The binder, a nanobody, covered a patch of a bacterial SnoaL-like domain-containing protein where helix, strands and loops met. Aromatic and aliphatic side chains made up much of this surface, with polar and charged groups among them.

Target sequence: MTPQQLTQAQLDAYNRHDINAFMDNYAEDVLVRLFPSNQVLFSNSADMATYYAKNRFNLPNLHAQLVERLVQGNIVIDKELVTGLGSEPVSVIAMYEVVGTKIKNVWFIQ

Starting nanobody: QVQLVESGGGLVRTGGSLRLSCAASGSSFGFYVMKWYRQAPGLQREWIATITIGGTTEYASSVEGRFTGSRENEETVYLYLNNLEPEDTAVYYCEVLSFVSRENYWGQGTQVTVSS

Folding the sequences together gives this model.
Amino acid sequence: MTPQQLTQAQLDAYNRHDINAFMDNYAEDVLVRLFPSNQVLFSNSADMATYYAKNRFNLPNLHAQLVERLVQGNIVIDKELVTGLGSEPVSVIAMYEVVGTKIKNVWFIQ
Amino acid sequence: QVQLVESGGGLVRTGGSLRLSCAASGSSFGFYVMKWYRQAPGLQREWIATITIGGTTEYASSVEGRFTGSRENEETVYLYLNNLEPEDTAVYYCEVLSFVSRENYWGQGTQVTVSS
Repeated sequence: MTPQQLTQAQLDAYNRHDINAFMDNYAEDVLVRLFPSNQVLFSNSADMATYYAKNRFNLPNLHAQLVERLVQGNIVIDKELVTGLGSEPVSVIAMYEVVGTKIKNVWFIQ
Repeated sequence: QVQLVESGGGLVRTGGSLRLSCAASGSSFGFYVMKWYRQAPGLQREWIATITIGGTTEYASSVEGRFTGSRENEETVYLYLNNLEPEDTAVYYCEVLSFVSRENYWGQGTQVTVSS
């Protein structure tokens, strides 16, 4: 899969609320951080899976609309509009780094 | 707009324990990181703990082993203060960075007083 195909696959799984399909796109040792602070949020896929299953995919109306995608080499940057979290849509920008066949690093822009 | 309320402070004797809480409310969605700080009289505010959305915790060396942070849910974290000493006397604050507004929010603080 290309980096953009891999990133699209995890987004499609997110919107189906499919934790197994979602996590299949991530390395076992995925590192998820904020940017620019580099504050670590998750440092492995097991903790990430636990969080998303309990706190995101339990929400019946959760949906992330892809607004814009930038691709350079193994880097994909997605701007999303997420609904179903609360009363208002949330704008999210995420940067993905693909290493081999998996997403290895994620940064959420502060 | 995010509103933060710290609670659980009080007067305890040396060796005692307290549970502080920080609750965020008012806006649509919470935060990725919540941090605890404290400020003793005449001193600068000191970072003491970080609790992330993923449950990762970090502690200042001055409190490691005695203080334990935990996350209840998206909006609420706890800080368990054990084996308290007089030098732990301070106002304890929580801080969040809202990813919606991109601003830091602070509570008004909760007083912890440790008597000998």

Residues are numbered sequentially along each chain, not by an antibody scheme. All structures and binding outcomes here were computed rather than measured.

At the start, the binder's CDR1 and CDR2 lay against target Gln39, Leu41, Phe42, Tyr51 and Val90, while CDR3 reached Val90 and Gln110. Its framework Glu74 hydrogen-bonded to target Tyr51 and formed a salt bridge with Arg56. Each mutant was built from, and compared with, the best design so far, the incumbent.

## Mutant 1: CDR2 and CDR3

Ile53 to Pro with Glu103 to Arg was predicted to boost binding, and became the incumbent. Pro53 kept isoleucine's packing against target Leu41, Phe42 and Tyr51, and binder Phe31 gained contact with Phe42. Neither residue at 103 touched the target steadily. Proline may have stiffened CDR2 helpfully, but the two substitutions were not separated.

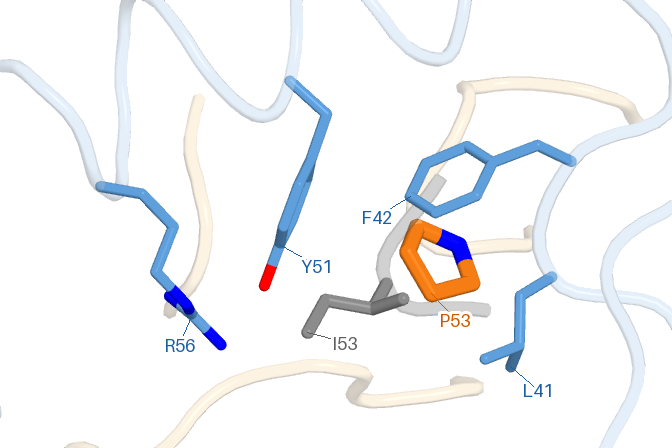
Ile53 to Pro near target Leu41, Phe42, Tyr51 and Arg56, with the old side chain gray, the new orange and the target blue. In every panel, a dashed line is a polar contact in that particular model; the description keeps to bonds found in a majority of the models.

## Mutant 2: position 35

Lys35 to Glu, in CDR1, was predicted to bind worse and was dropped. Lysine had only grazed target Gln39, and glutamate made no lasting contact. So small a loss hardly explained the result; the charge reversal may have mattered.

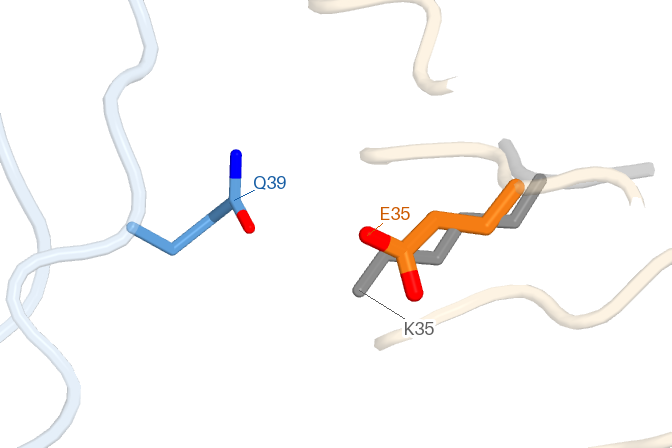
Lys35 to Glu beside target Gln39.

## Mutant 3: all three CDRs

Phe31 to Pro, Pro53 to Asn, Gly54 to Pro and Phe99 to Ser together had a strongly negative predicted effect. Position 31 lost target Leu41 and Phe108, position 53 kept only Phe42, and position 99 lost Leu34 and Val92. Pro54, lacking an amide hydrogen, no longer made glycine's backbone bond with Leu41. Binder Lys35 gained a hydrogen bond to Gln39, evidently too little to offset the lost packing.

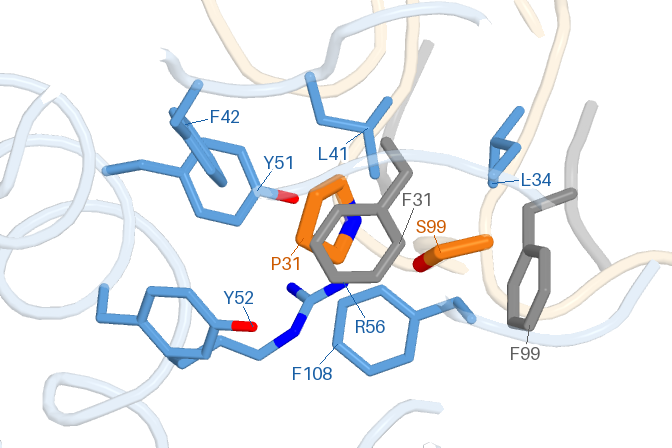
Phe31 to Pro and Phe99 to Ser among target Leu34, Leu41, Phe42, Tyr51, Tyr52 and Phe108.

## Mutant 4: CDR1 and CDR2

The combination of Phe29 to Asp, Phe31 to Tyr, Thr52 to Val and Thr56 to Tyr was inferior by the score. Asp29 exchanged packing on target Leu85 and Val90 for a backbone hydrogen bond to Arg56. Tyr31 kept phenylalanine's contacts and added a hydrogen bond to Tyr52. Val52 settled against Val40 and Leu41, while Tyr56 found no steady partner. Burying new polar groups may have cost more than their bonds repaid.

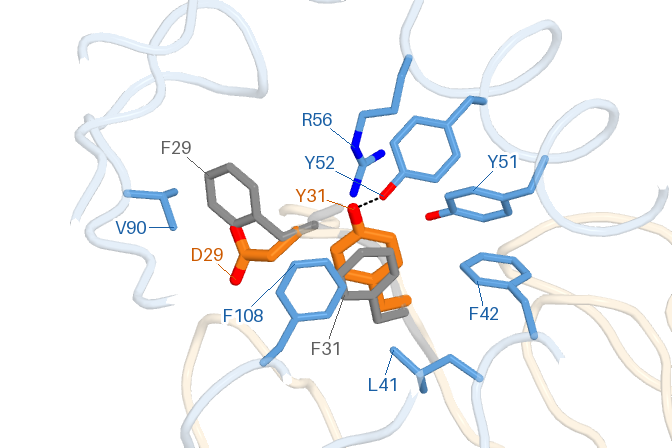
Phe31 to Tyr and Phe29 to Asp near target Phe42, Tyr51, Tyr52, Arg56 and Val90.

## Mutant 5: positions 29, 53, 54 and 97

With Phe29 to Tyr, Pro53 to Gly, Gly54 to Ser and Leu97 to Asp, the nanobody was predicted to bind far worse. It could not be placed reliably, so its contacts were unknown. Removing the proline ring from target Leu41, Phe42 and Tyr51, or putting a charge near Leu34, could each have contributed.

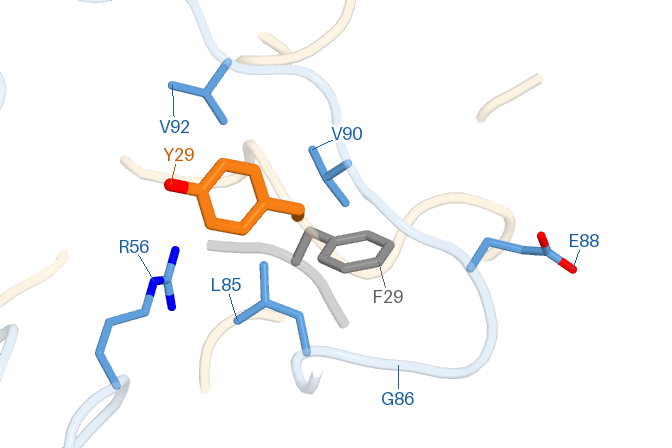
Phe29 to Tyr near target Arg56, Leu85, Gly86 and Val90.

## Mutant 6: two phenylalanines

Phe29 to Leu plus Phe31 to Ile was predicted to diminish binding. Leu29 left target Leu85 and Val90 and merely brushed Arg56. Ile31 held none of the contacts with Leu41, Phe42, Tyr51, Tyr52 and Phe108. This suggested that the largely aromatic pocket needed a broad, flat ring, although position 29 had changed too.

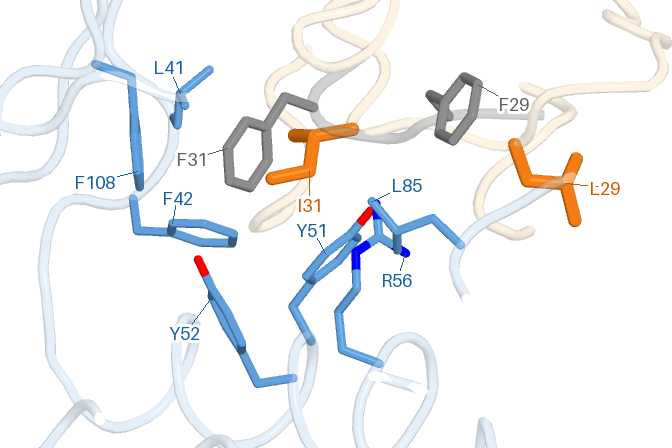
Phe31 to Ile and Phe29 to Leu near target Leu41, Phe42, Tyr51, Tyr52, Leu85 and Phe108.

## Mutant 7: positions 31, 54, 97 and 100

Phe31 to Leu, Gly54 to Lys, Leu97 to Glu and Val100 to Trp made a mutant far inferior by the score. No dependable binding orientation emerged. Possible causes included losing the ring at 31 and adding a long side chain at 54, where the backbone had met target Leu41.

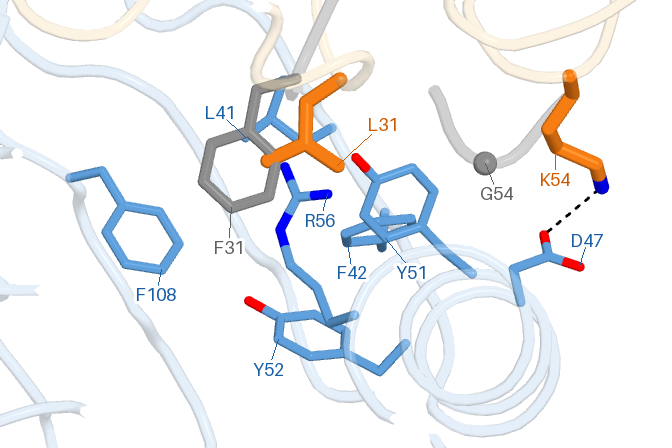
Phe31 to Leu and Gly54 to Lys near target Leu41, Phe42, Asp47, Tyr51 and Phe108.

## Mutant 8: position 29

Phe29 to Ser was predicted to bind better, and took over as incumbent. Serine gave up the packing on target Leu85 and Val90 and only skimmed Tyr51 and Arg56. The contacts did not explain the gain, though shedding the bulky ring may have let CDR1 sit more comfortably.

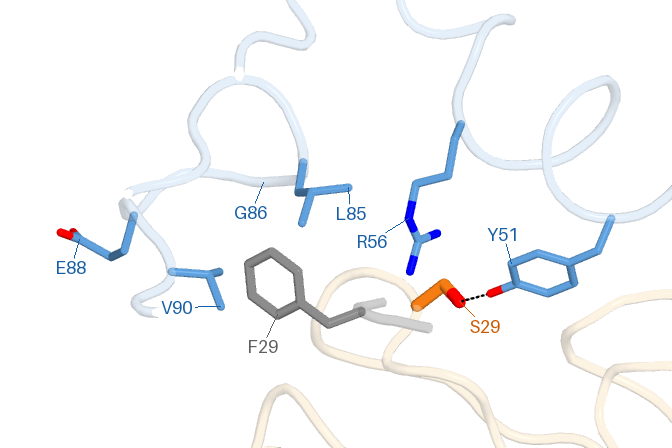
Phe29 to Ser near target Tyr51, Arg56, Leu85 and Val90.

## Mutant 9: CDR1 and CDR3

The predicted effect of Val33 to Ile, Leu97 to Tyr, Ser98 to Ile and Val100 to Glu was positive, and all four were carried forward. The longer Ile33 reached target Leu41 as well as Gln39. Tyr97 still packed on Leu34 and added a hydrogen bond to Gln110. Glu100 stayed against Val90 while forming a salt bridge with Arg56. Position 98 made no steady contact before or after.

Elsewhere, binder Ser29 gained hydrogen bonds to the backbones of Asn55 and Leu85, and Glu74 regained its bridge to Arg56. Adding polar bonds while preserving packing plausibly helped, but no substitution could be credited alone.

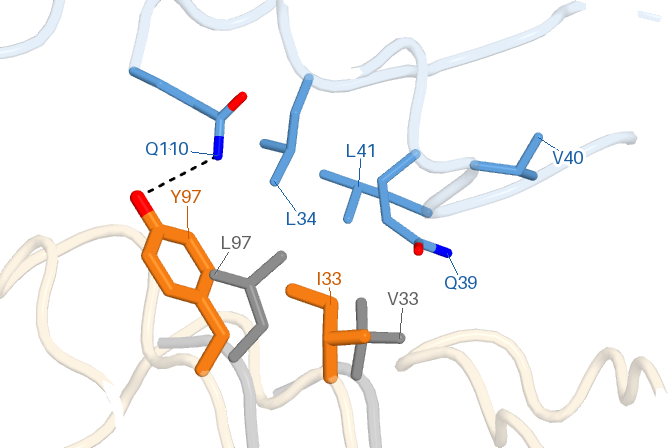
Val33 to Ile and Leu97 to Tyr near target Leu34, Gln39, Leu41 and Gln110.

## Mutant 10: position 28

Ser28 to Thr left predicted binding about the same, so the incumbent stayed. Serine had lightly touched target Leu85 and Gly86, whereas threonine hydrogen-bonded to the Leu85 backbone. Binder Thr52 also gained a bond to the Leu41 backbone. Such bonds may simply have replaced bonds to water.

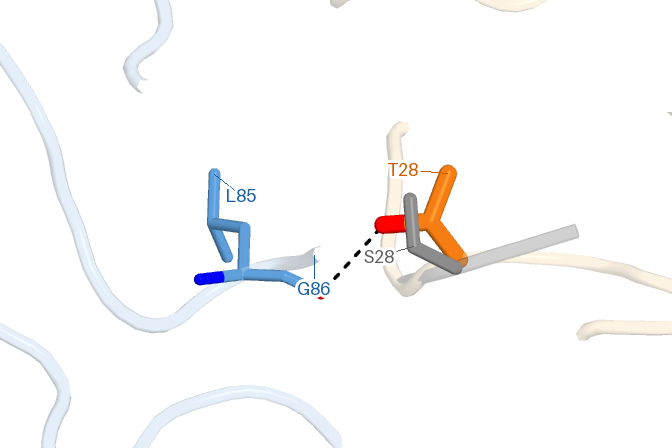
Ser28 to Thr beside target Leu85 and Gly86.

## Mutant 11: position 29

Ser29 to Asp was predicted to diminish binding. Aspartate rested against target Leu85 but lost both of serine's hydrogen bonds. Binder Phe31 lost Tyr52, and Glu74 lost Asn55 and its Arg56 salt bridge, though Glu100 picked up Leu85. A third carboxylate near Glu74 and Glu100 may have unsettled the arrangement around Arg56.

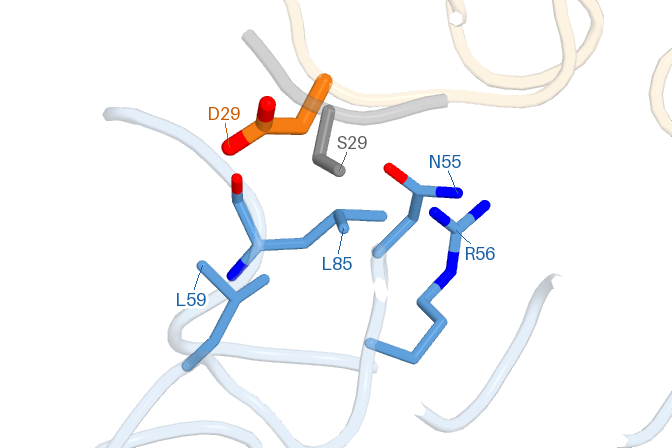
Ser29 to Asp among target Asn55, Arg56, Leu59 and Leu85.

## Mutant 12: positions 28, 30, 31 and 102

Ser28 to Thr, Gly30 to Ser, Phe31 to Ser and Arg102 to Asn were together predicted to bind much worse. The modelled placement was too uncertain to yield contacts. Thr28 had been harmless alone, so suspicion fell on crowding at 30, the missing ring at 31, and removal of the arginine that had bonded to the backbones of target Ser91 and Ile109.

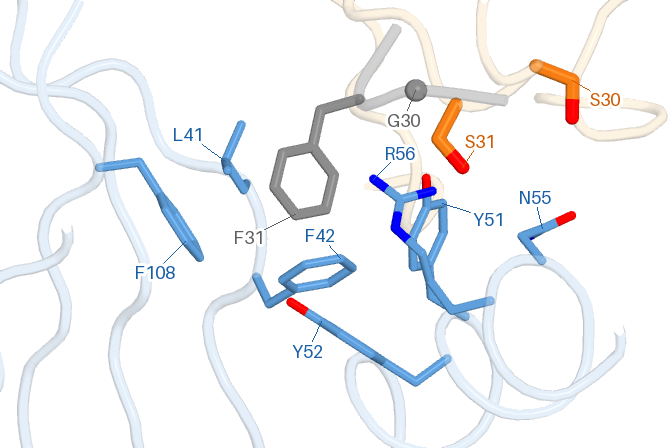
Phe31 to Ser and Gly30 to Ser, laid onto the earlier design's pose, near target Phe42, Tyr51, Tyr52, Arg56 and Phe108.

## Mutant 13: position 29

The predicted effect of Ser29 to Val was roughly neutral, and serine was retained. Valine traded the hydrogen bonds for packing against target Arg56, Leu59 and Leu85. This site apparently accepted a small, uncharged side chain, polar or not.

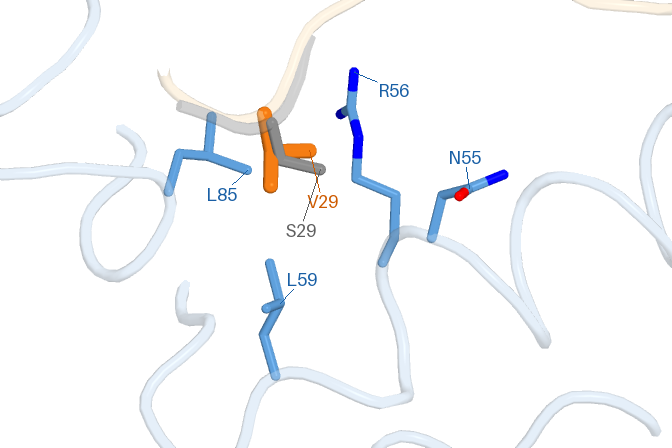
Ser29 to Val among target Asn55, Arg56, Leu59 and Leu85.

## Mutant 14: position 30

Gly30 to Asp was predicted to diminish binding sharply. Its backbone bond to target Tyr51 survived, but binder Ser29 lost its bond with Leu85. Glu74 lost its Tyr51 hydrogen bond and Arg56 salt bridge, gaining only a bond to Asn55. Aspartate may have distorted a turn that relied on glycine, or repelled Glu74.

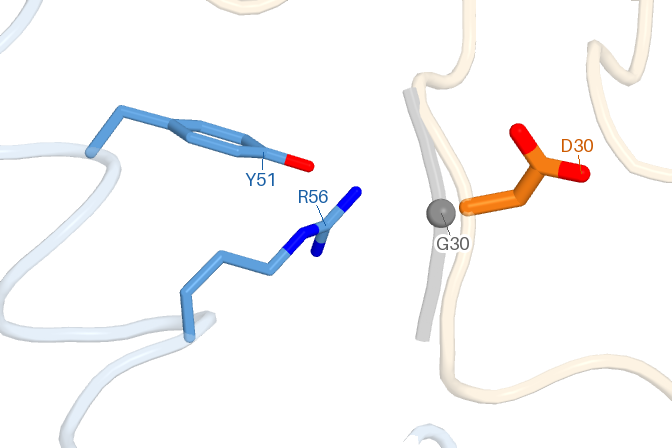
Gly30 to Asp beside target Tyr51 and Arg56.

## Mutant 15: CDR2 and CDR3

The mutant carrying Thr50 to Ala, Gly54 to Tyr, Thr56 to His and Tyr97 to Asn was far inferior by the score, and no trustworthy complex was obtained. Both threonines had been marginal contacts. Likelier causes were bulk at 54, beside target Leu41, and loss of the tyrosine that had spanned Leu34 and Gln110.

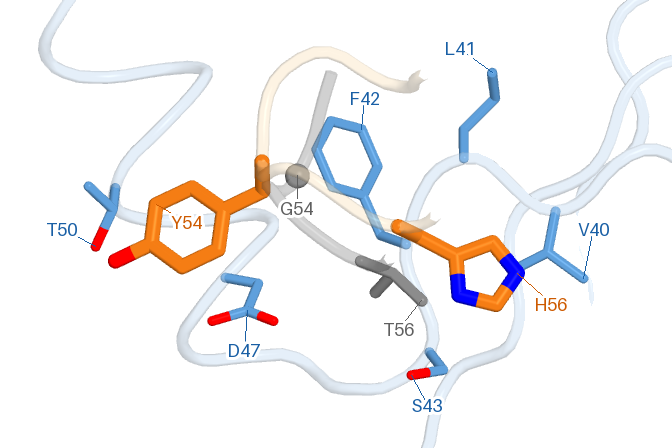
Gly54 to Tyr and Thr56 to His near target Val40, Leu41, Phe42, Ser43 and Asp47.

## Mutant 16: CDR1 and CDR3

Ser29 to Val, Phe31 to Thr, Glu100 to Trp and Arg102 to Leu had a large negative predicted effect. Val29, tolerated alone, packed on target Leu85. Thr31 hydrogen-bonded to Tyr51 and Arg56 but abandoned the pocket packing. Trp100 spread over Val90, Val92 and Phe108 at the expense of the salt bridge. Leu102 touched Gln110 but could not make arginine's hydrogen bonds, and binder Gly30 lost its bond to Tyr51. The new contacts seemed poor replacements for the old.

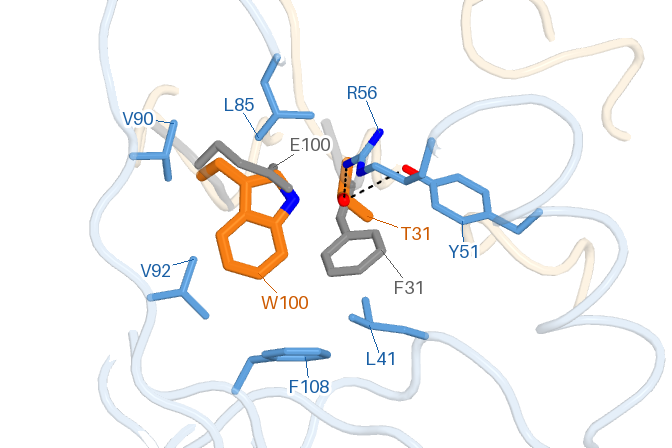
Phe31 to Thr and Glu100 to Trp near target Leu41, Tyr51, Arg56, Val90, Val92 and Phe108.

## The resulting design

Mutant 9 was best overall, and was predicted to bind far better than the start, with a confidently modelled interface. It carried the substituted residues Ser29, Ile33, Pro53, Tyr97, Ile98, Glu100 and Arg103.

Final sequence: QVQLVESGGGLVRTGGSLRLSCAASGSSSGFYIMKWYRQAPGLQREWIATITPGGTTEYASSVEGRFTGSRENEETVYLYLNNLEPEDTAVYYCEVYIFESRRNYWGQGTQVTVSS

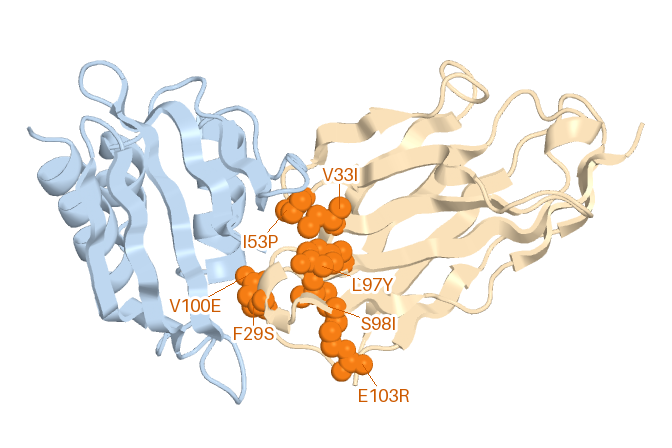
The final complex, with the target pale blue, the binder pale orange and side chains that differ from the start as orange spheres.

The predictions favored a binder with Phe31 in the pocket formed by target Leu41, Phe42, Tyr51, Tyr52 and Phe108. Nonpolar Ile33 and Pro53 flanked it, and Phe99 covered target Leu34, Val92, Phe108 and Ile109. Around this core, binder Glu74 and Glu100 paired with target Arg56, Tyr97 reached Gln110, and Arg102 bonded to the target backbone. The favored designs also had a small, uncharged residue at 29 and glycines at 30 and 54.

The predictions argued against aspartate at 29 or 30 and glutamate at 35, each tested alone. Every mutant that replaced Phe31, Gly54 or Arg102 also fared worse, but always alongside other substitutions, so the case for preserving those three was less direct.